# Fitting a helical minibinder to a DUF1344 protein

The surface covered by this binder consisted mainly of β-strands, together with neighbouring loops and a small helical segment. It was rich in aspartate and glutamate, with nonpolar side chains set among the charges. The target was a DUF1344 domain-containing protein from Hyphomicrobiales, and the binder was a helical miniprotein of 93 residues.

Target sequence: MRKFAYISFFIASLFPVFAHADDAEGTITAIDQNTDTIFLDNGISYKLPGEFDYSVLNMGMKVIVFYDAQGDNRYITDIEPQDS

Starting binder sequence: DPESAAYSFFLYQYRRGGAEAMIERIYRFKRRIEEAPPKRLKRQLRAFLRFVRAFRELVESGEAGEDLEEYEDEFDRIKERILEIAERKLAAQ

A model of the two together, with the target as the first chain:
Amino acid sequence: MRKFAYISFFIASLFPVFAHADDAEGTITAIDQNTDTIFLDNGISYKLPGEFDYSVLNMGMKVIVFYDAQGDNRYITDIEPQDS
Amino acid sequence: DPESAAYSFFLYQYRRGGAEAMIERIYRFKRRIEEAPPKRLKRQLRAFLRFVRAFRELVESGEAGEDLEEYEDEFDRIKERILEIAERKLAAQ
């Protein structure tokens, strides 16, 4: 039995599955601060970081959200408001 | 007012994290544009150019602190590199 081979494989498996980095454009239709979630008019929700200050977001705001997709969750890494 | 939202968002992040946070954001844009598939490259470039405009507007308004002014040269170098990368990727499409 090769214990060091298992340890190397086990250590490699501790790295997170690489998230799929993506972006989406839309209008904010709902903001739920209790779940740190915003909803866009594309019908998809995105998670904000827990320390985010919601005073800079408004319903009806057009944005591009940059996120890491992990399974069914989309974790926001940046938001850019849109002029238009 | 959605037209002022980009500047307000930039200013909020600058006030919270200073020039170092703005430099981190530009490096995030660099990675996004380097890694962007063709179908998303133009959208990511548009977002980057709004960020550059917001930076310029803050500096021109006179509201930028000396911390941000000390990073202007680094910001400009990274900006020019990002534009070169984007131009090459667009030409290859």

At the start, binder helix 1 lay against a largely nonpolar patch that included target V56, M61 and P81. Helix 2 presented arginines to target D78 and E80, while arginines on helix 3 paired with target D22, D23, E25 and D83. All structures and outcomes described here were computed, and none was tested by experiment.

## Design 1. R50L

Replacing R50 in binder helix 3 with leucine improved the modelled interface. The arginine had rested against target Q82 and D83, forming a salt bridge with the latter. Leucine gave up the bridge but kept both neighbours and reached target S84, while binder A5 lost contact with target P81. Compact nonpolar packing may have been worth more here than an ion pair near the end of the target chain. R50L was carried forward.

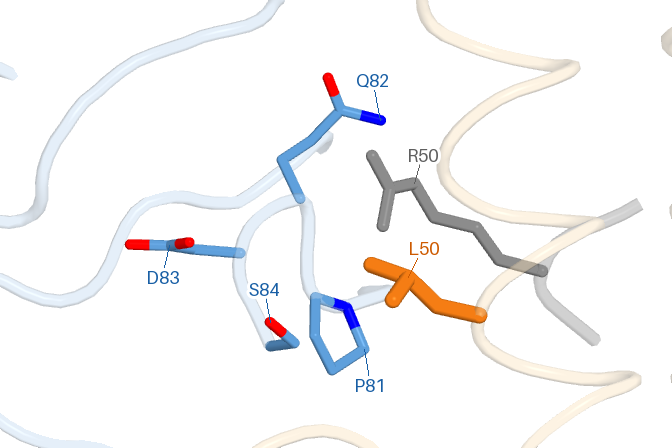
R50L beside target P81, Q82, D83 and S84, with the old side chain in gray, the new one in orange and target residues in blue. In every panel, a dashed line is a polar contact in that particular model; the text goes by what most predictions agree on, which may be fewer bonds.

## Design 2. A5P

A5P, near the start of helix 1, was predicted to be beneficial. Alanine had only grazed target M61, P81, D83 and S84, and proline made no lasting contact. The gains lay elsewhere: binder F10 met target P81, and binder R25 and R32 settled against target E80. Proline is often tolerated in the first turn of a helix, where its rigidity may have adjusted how the binder sat. It joined the running best.

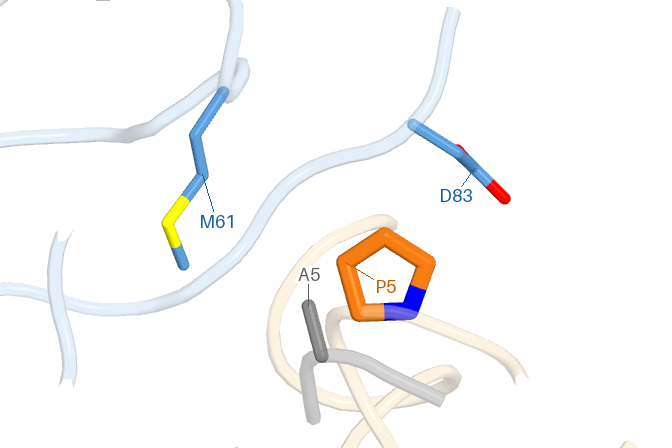
A5P with target M61 and D83.

## Design 3. F10I

With F10I in helix 1, predicted binding was much weaker. Isoleucine did not maintain the ring's contact with target P81, and the binder shifted. Binder A6 also left P81, and R25 and R32 lost their packing against target E80, although binder A47 gained some there. The shorter, branched side chain probably could not span the same gap. F10 was retained.

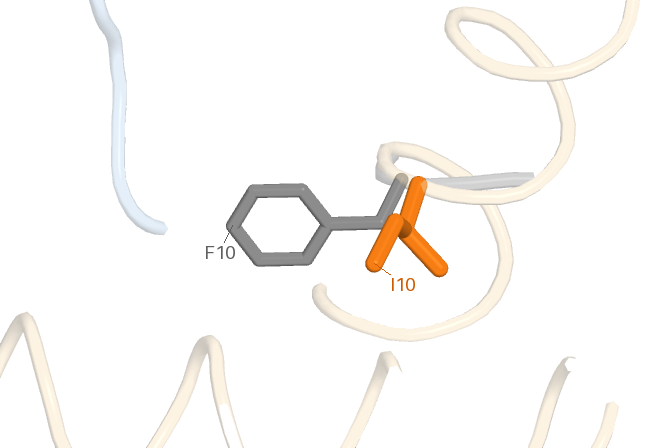
F10I, with the old binder laid onto the new pose and no target residue near enough to draw.

## Design 4. R16L

The helix 1 replacement R16L came out far behind in the prediction. Arginine had made only glancing contact with target D53, and leucine had no stable partner. The backbone hydrogen bond from binder A47 to target Q82 also disappeared. Because charges attract without close packing, even a loosely placed arginine may have helped beside this aspartate. The replacement was discarded.

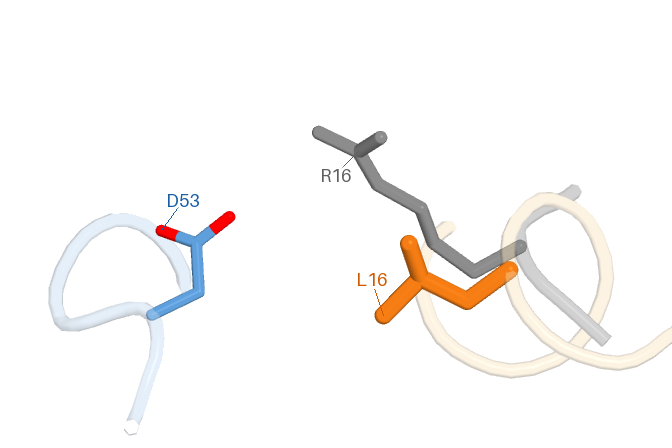
R16L with target D53.

## Design 5. F9M

The modelled interface deteriorated sharply with F9M. From helix 1, phenylalanine had covered target V56, M61 and P81, whereas methionine missed M61. The pose moved, bringing binder P5 onto target P81 in place of A6 and F10, and binder R25 lost its packing against target E80. A flexible chain was apparently a poor substitute for the broad ring, so F9 stayed.

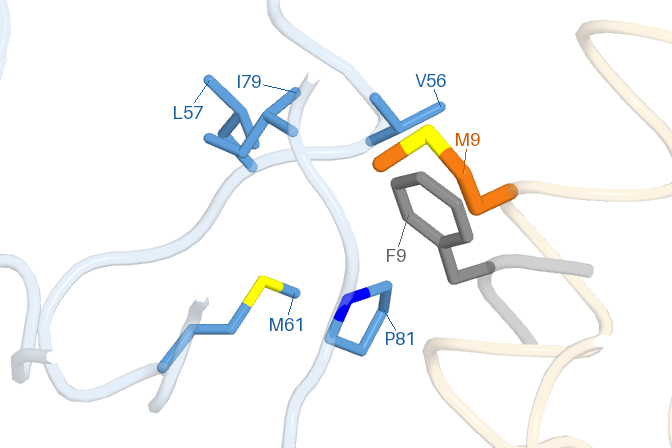
F9M among target V56, L57, M61, I79 and P81.

## Design 6. A47G

A47G in helix 3 was predicted to be strongly deleterious. The alanine backbone had hydrogen-bonded to target Q82, but glycine merely brushed P81 and Q82. Binder L50 gained contact with target S84, while R25 and R32 ceased to lie against target E80. Glycine has the same backbone bonding groups, so the likely cause was a looser helix or the missing methyl group. The running best was unchanged.

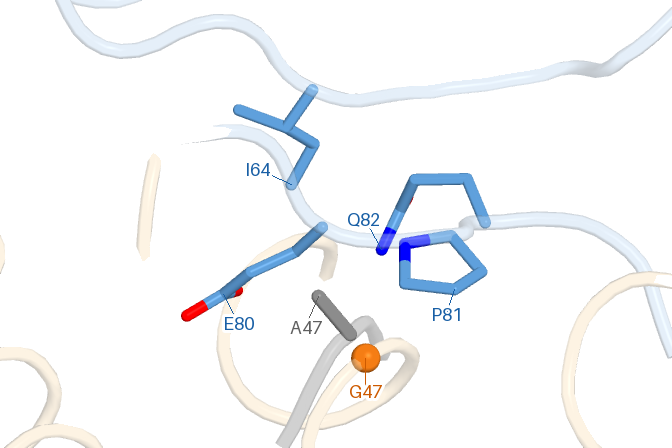
A47G with target I64, E80, P81 and Q82.

## Design 7. A6Y

Introducing A6Y into helix 1 was predicted to weaken binding greatly. Alanine had sat against target P81, but with tyrosine the binder could not be placed reliably, leaving its new contacts unknown. The large ring plausibly did not fit where a methyl group had. Alanine was kept.

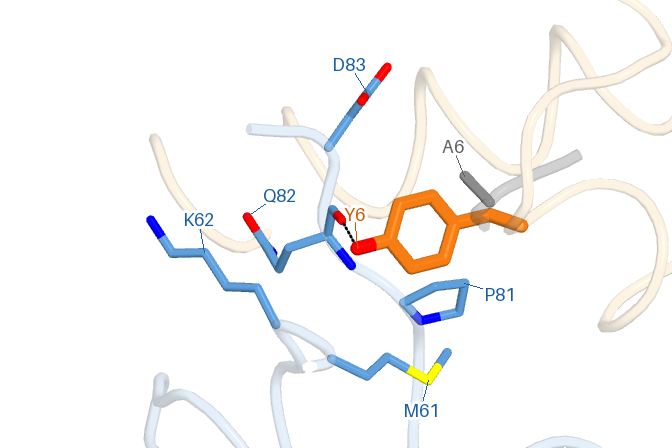
A6Y with target M61, K62, P81, Q82 and D83.

## Design 8. Y12F

Y12F, also in helix 1, left predicted binding far weaker. Tyrosine had contacted target D53 and V56 and formed a hydrogen bond to D53. Phenylalanine, lacking the hydroxyl, kept only a faint contact with V56. A bulky ring beside a carboxylate may have been costly without a hydrogen bond to compensate. The replacement was not adopted.

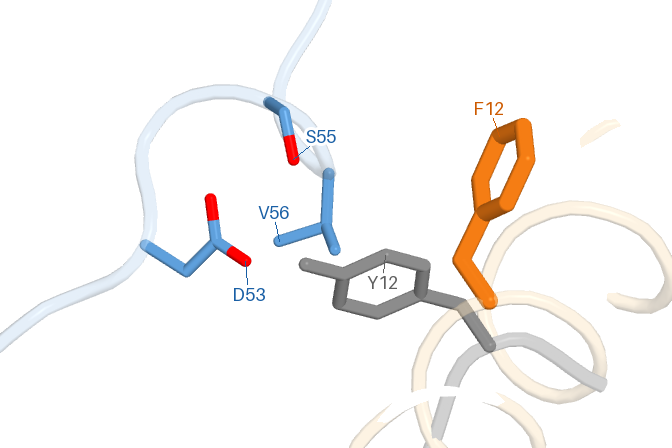
Y12F beside target D53, S55 and V56.

## Design 9. R16H

R16H came out behind the running best in the prediction. Histidine lost the arginine's light contact with target D53. Binder R43 gained packing against target D23, but binder R32 lost its packing with target E80, and binder A47 its hydrogen bond to target Q82. Shorter and mostly uncharged at neutral pH, histidine presumably offered the aspartate less attraction. R16 remained.

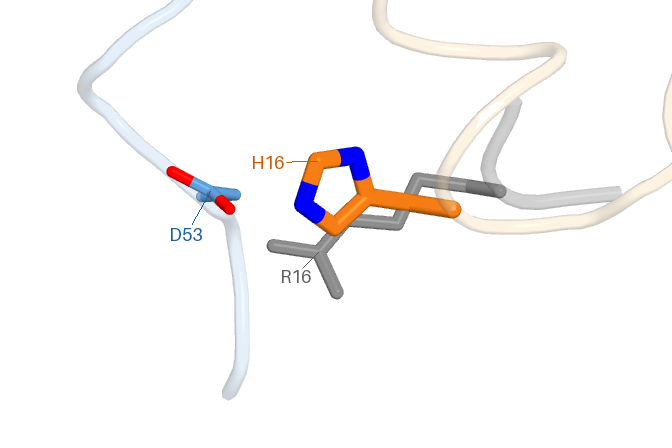
R16H with target D53.

## Design 10. Y12A

With Y12A, the modelled interface improved greatly. Alanine surrendered the hydrogen bond and packing with target D53 and only skimmed V56. On helix 3, however, binder R40 gained packing against target D22 and binder R46 against target Q82, although R46 also approached the like charge of target K62.

Phenylalanine had lost the same hydrogen bond with the opposite outcome. One interpretation is that the ring carried a cost, which tyrosine's hydroxyl partly repaid, and that removing it let the binder seat better. Y12A was carried forward alongside A5P and R50L.

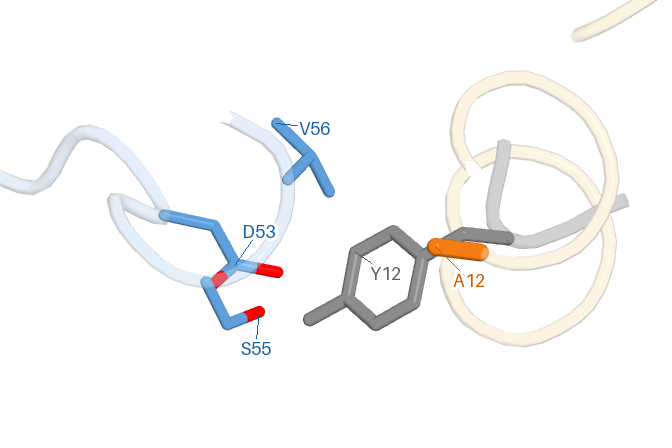
Y12A beside target D53, S55 and V56.

## Design 11. F9I

F9I was predicted to be highly deleterious. Like methionine, isoleucine reached target V56 and P81 but not M61. Binder F10 lost its packing with target P81, as did R25 and R32 with target E80. New contacts from binder P5 to target P81 and binder F29 to target F66, plus a hydrogen bond from binder R16 to the target E51 backbone, did not compensate. Ring shape seemed to matter beyond hydrophobicity alone, and F9 was kept.

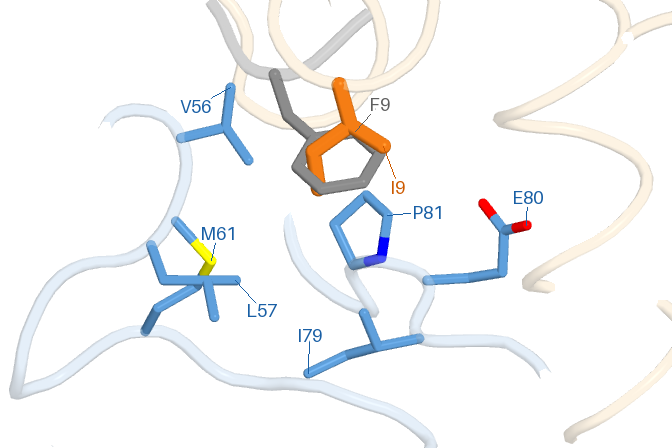
F9I among target V56, L57, M61, I79, E80 and P81.

## Design 12. R16L

Repeated on the binder carrying A12, R16L was predicted to weaken binding substantially. Arginine now formed a salt bridge with target D53, which leucine scarcely reached. The recently gained packing of binder R40 and R46 vanished, although binder S4 met target S84 and binder R25 bonded to target D78 and the I79 backbone. Leucine's showing in both backgrounds suggested a need for positive charge here, and the running best stood.

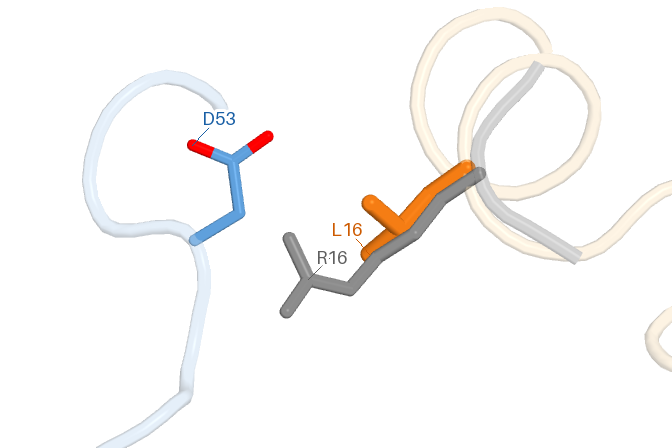
R16L with target D53, the old binder laid onto the new pose.

## Design 13. F10H

Predicted binding was much weaker after F10H. Histidine still lay against target P81, yet binder R32 and R40 lost packing with target E80 and D22, respectively, and binder A47 lost its hydrogen bond to target Q82. Binder R25 gained a salt bridge to target D78, and L50 reached target S84. Taken with F10I, this suggested that the position needed a side chain both large and nonpolar. The replacement was dropped.

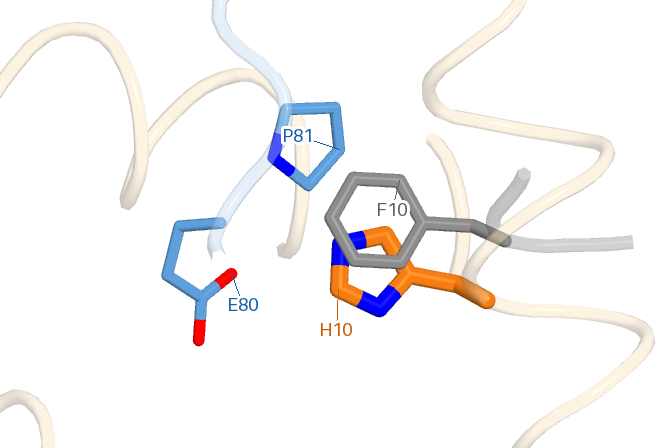
F10H with target E80 and P81.

## Design 14. R40K

R40K in helix 3 was predicted to be neutral. Lysine preserved the salt bridges with target D22 and D23, but not the packing against D22 or the hydrogen bond to the target A21 backbone. Elsewhere, binder R46 lost its bridge to target E25 and packing with Q82, binder R32 lost packing with target D78, and binder R25 gained a hydrogen bond to the target I79 backbone. Charge appeared to be the main requirement at position 40. The running best kept arginine.

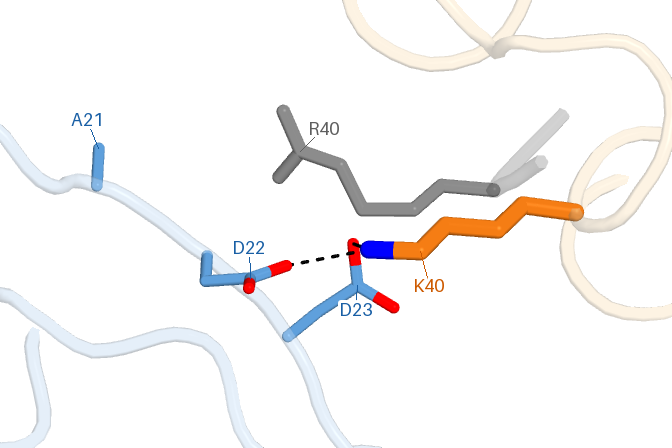
R40K with target A21, D22 and D23.

## Design 15. E60A

E60A in helix 3 came out about level in the prediction. Neither glutamate nor alanine made a persistent contact with the target, consistent with a position outside the interface. The replacement was not carried forward.

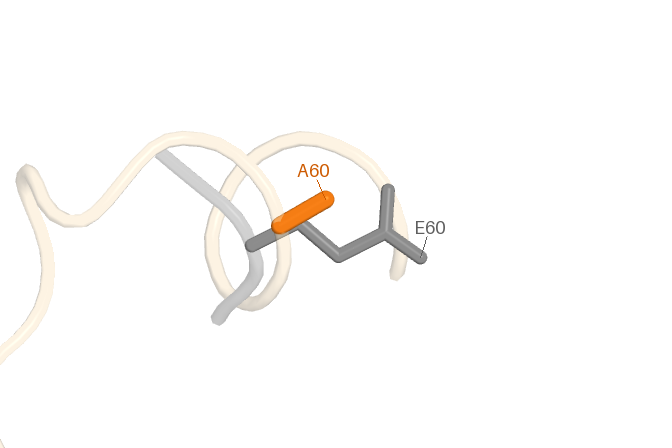
E60A, with no target residue near enough to draw.

## Design 16. R16K

R16K left predicted binding essentially unchanged. The salt bridge with target D53 gave way to a marginal contact, yet lysine avoided the penalties of leucine and histidine. Positive charge near the aspartate may therefore have mattered more than a precisely formed ion pair. Arginine was retained.

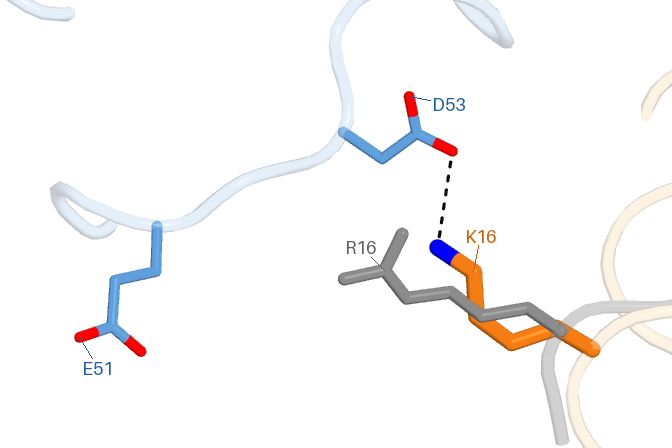
R16K with target E51 and D53.

## What the target wants from a binder

The overall best was design 10, A5P/Y12A/R50L. Its interface was modelled with confidence, and it came out far ahead of the starting binder in the prediction.

Final binder sequence: DPESPAYSFFLAQYRRGGAEAMIERIYRFKRRIEEAPPKRLKRQLRAFLLFVRAFRELVESGEAGEDLEEYEDEFDRIKERILEIAERKLAAQ

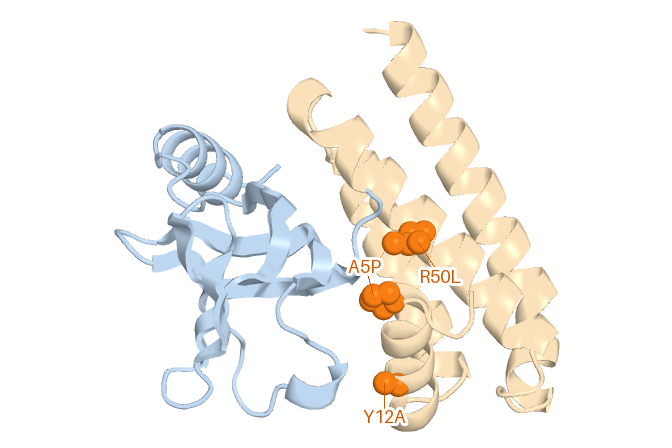
The final complex, with the target in pale blue, the binder in pale orange and the side chains changed by A5P/Y12A/R50L as orange spheres.

On binder helix 1, the predictions favored phenylalanine at position 9 over target V56, M61 and P81, with another phenylalanine at 10 and a small residue at 6 against P81. Proline at 5 and alanine at 12 seemed to help indirectly. On helix 3, they favored alanine at 47, hydrogen-bonded through its backbone to target Q82, and leucine at 50 against target P81, Q82 and D83.

Opposite the acidic residues, the predictions favored positive charge, with arginine or lysine serving at binder position 16 near target D53 and at 40 near target D22 and D23. Binder R25, R28 and R32 engaged the target's D78 and E80 patch, R43 paired with target D23, and R46 with target E25. Binder F29 lay against target E80, and Q44 against target D23 and F66. These latter positions were never varied, so their importance was inferred from contacts alone.

The changes to avoid, according to the predictions, were smaller or more polar substitutes for binder F9 and F10, bulk at 6, a ring at 12 (especially one without a hydroxyl), loss of charge at 16 and glycine at 47.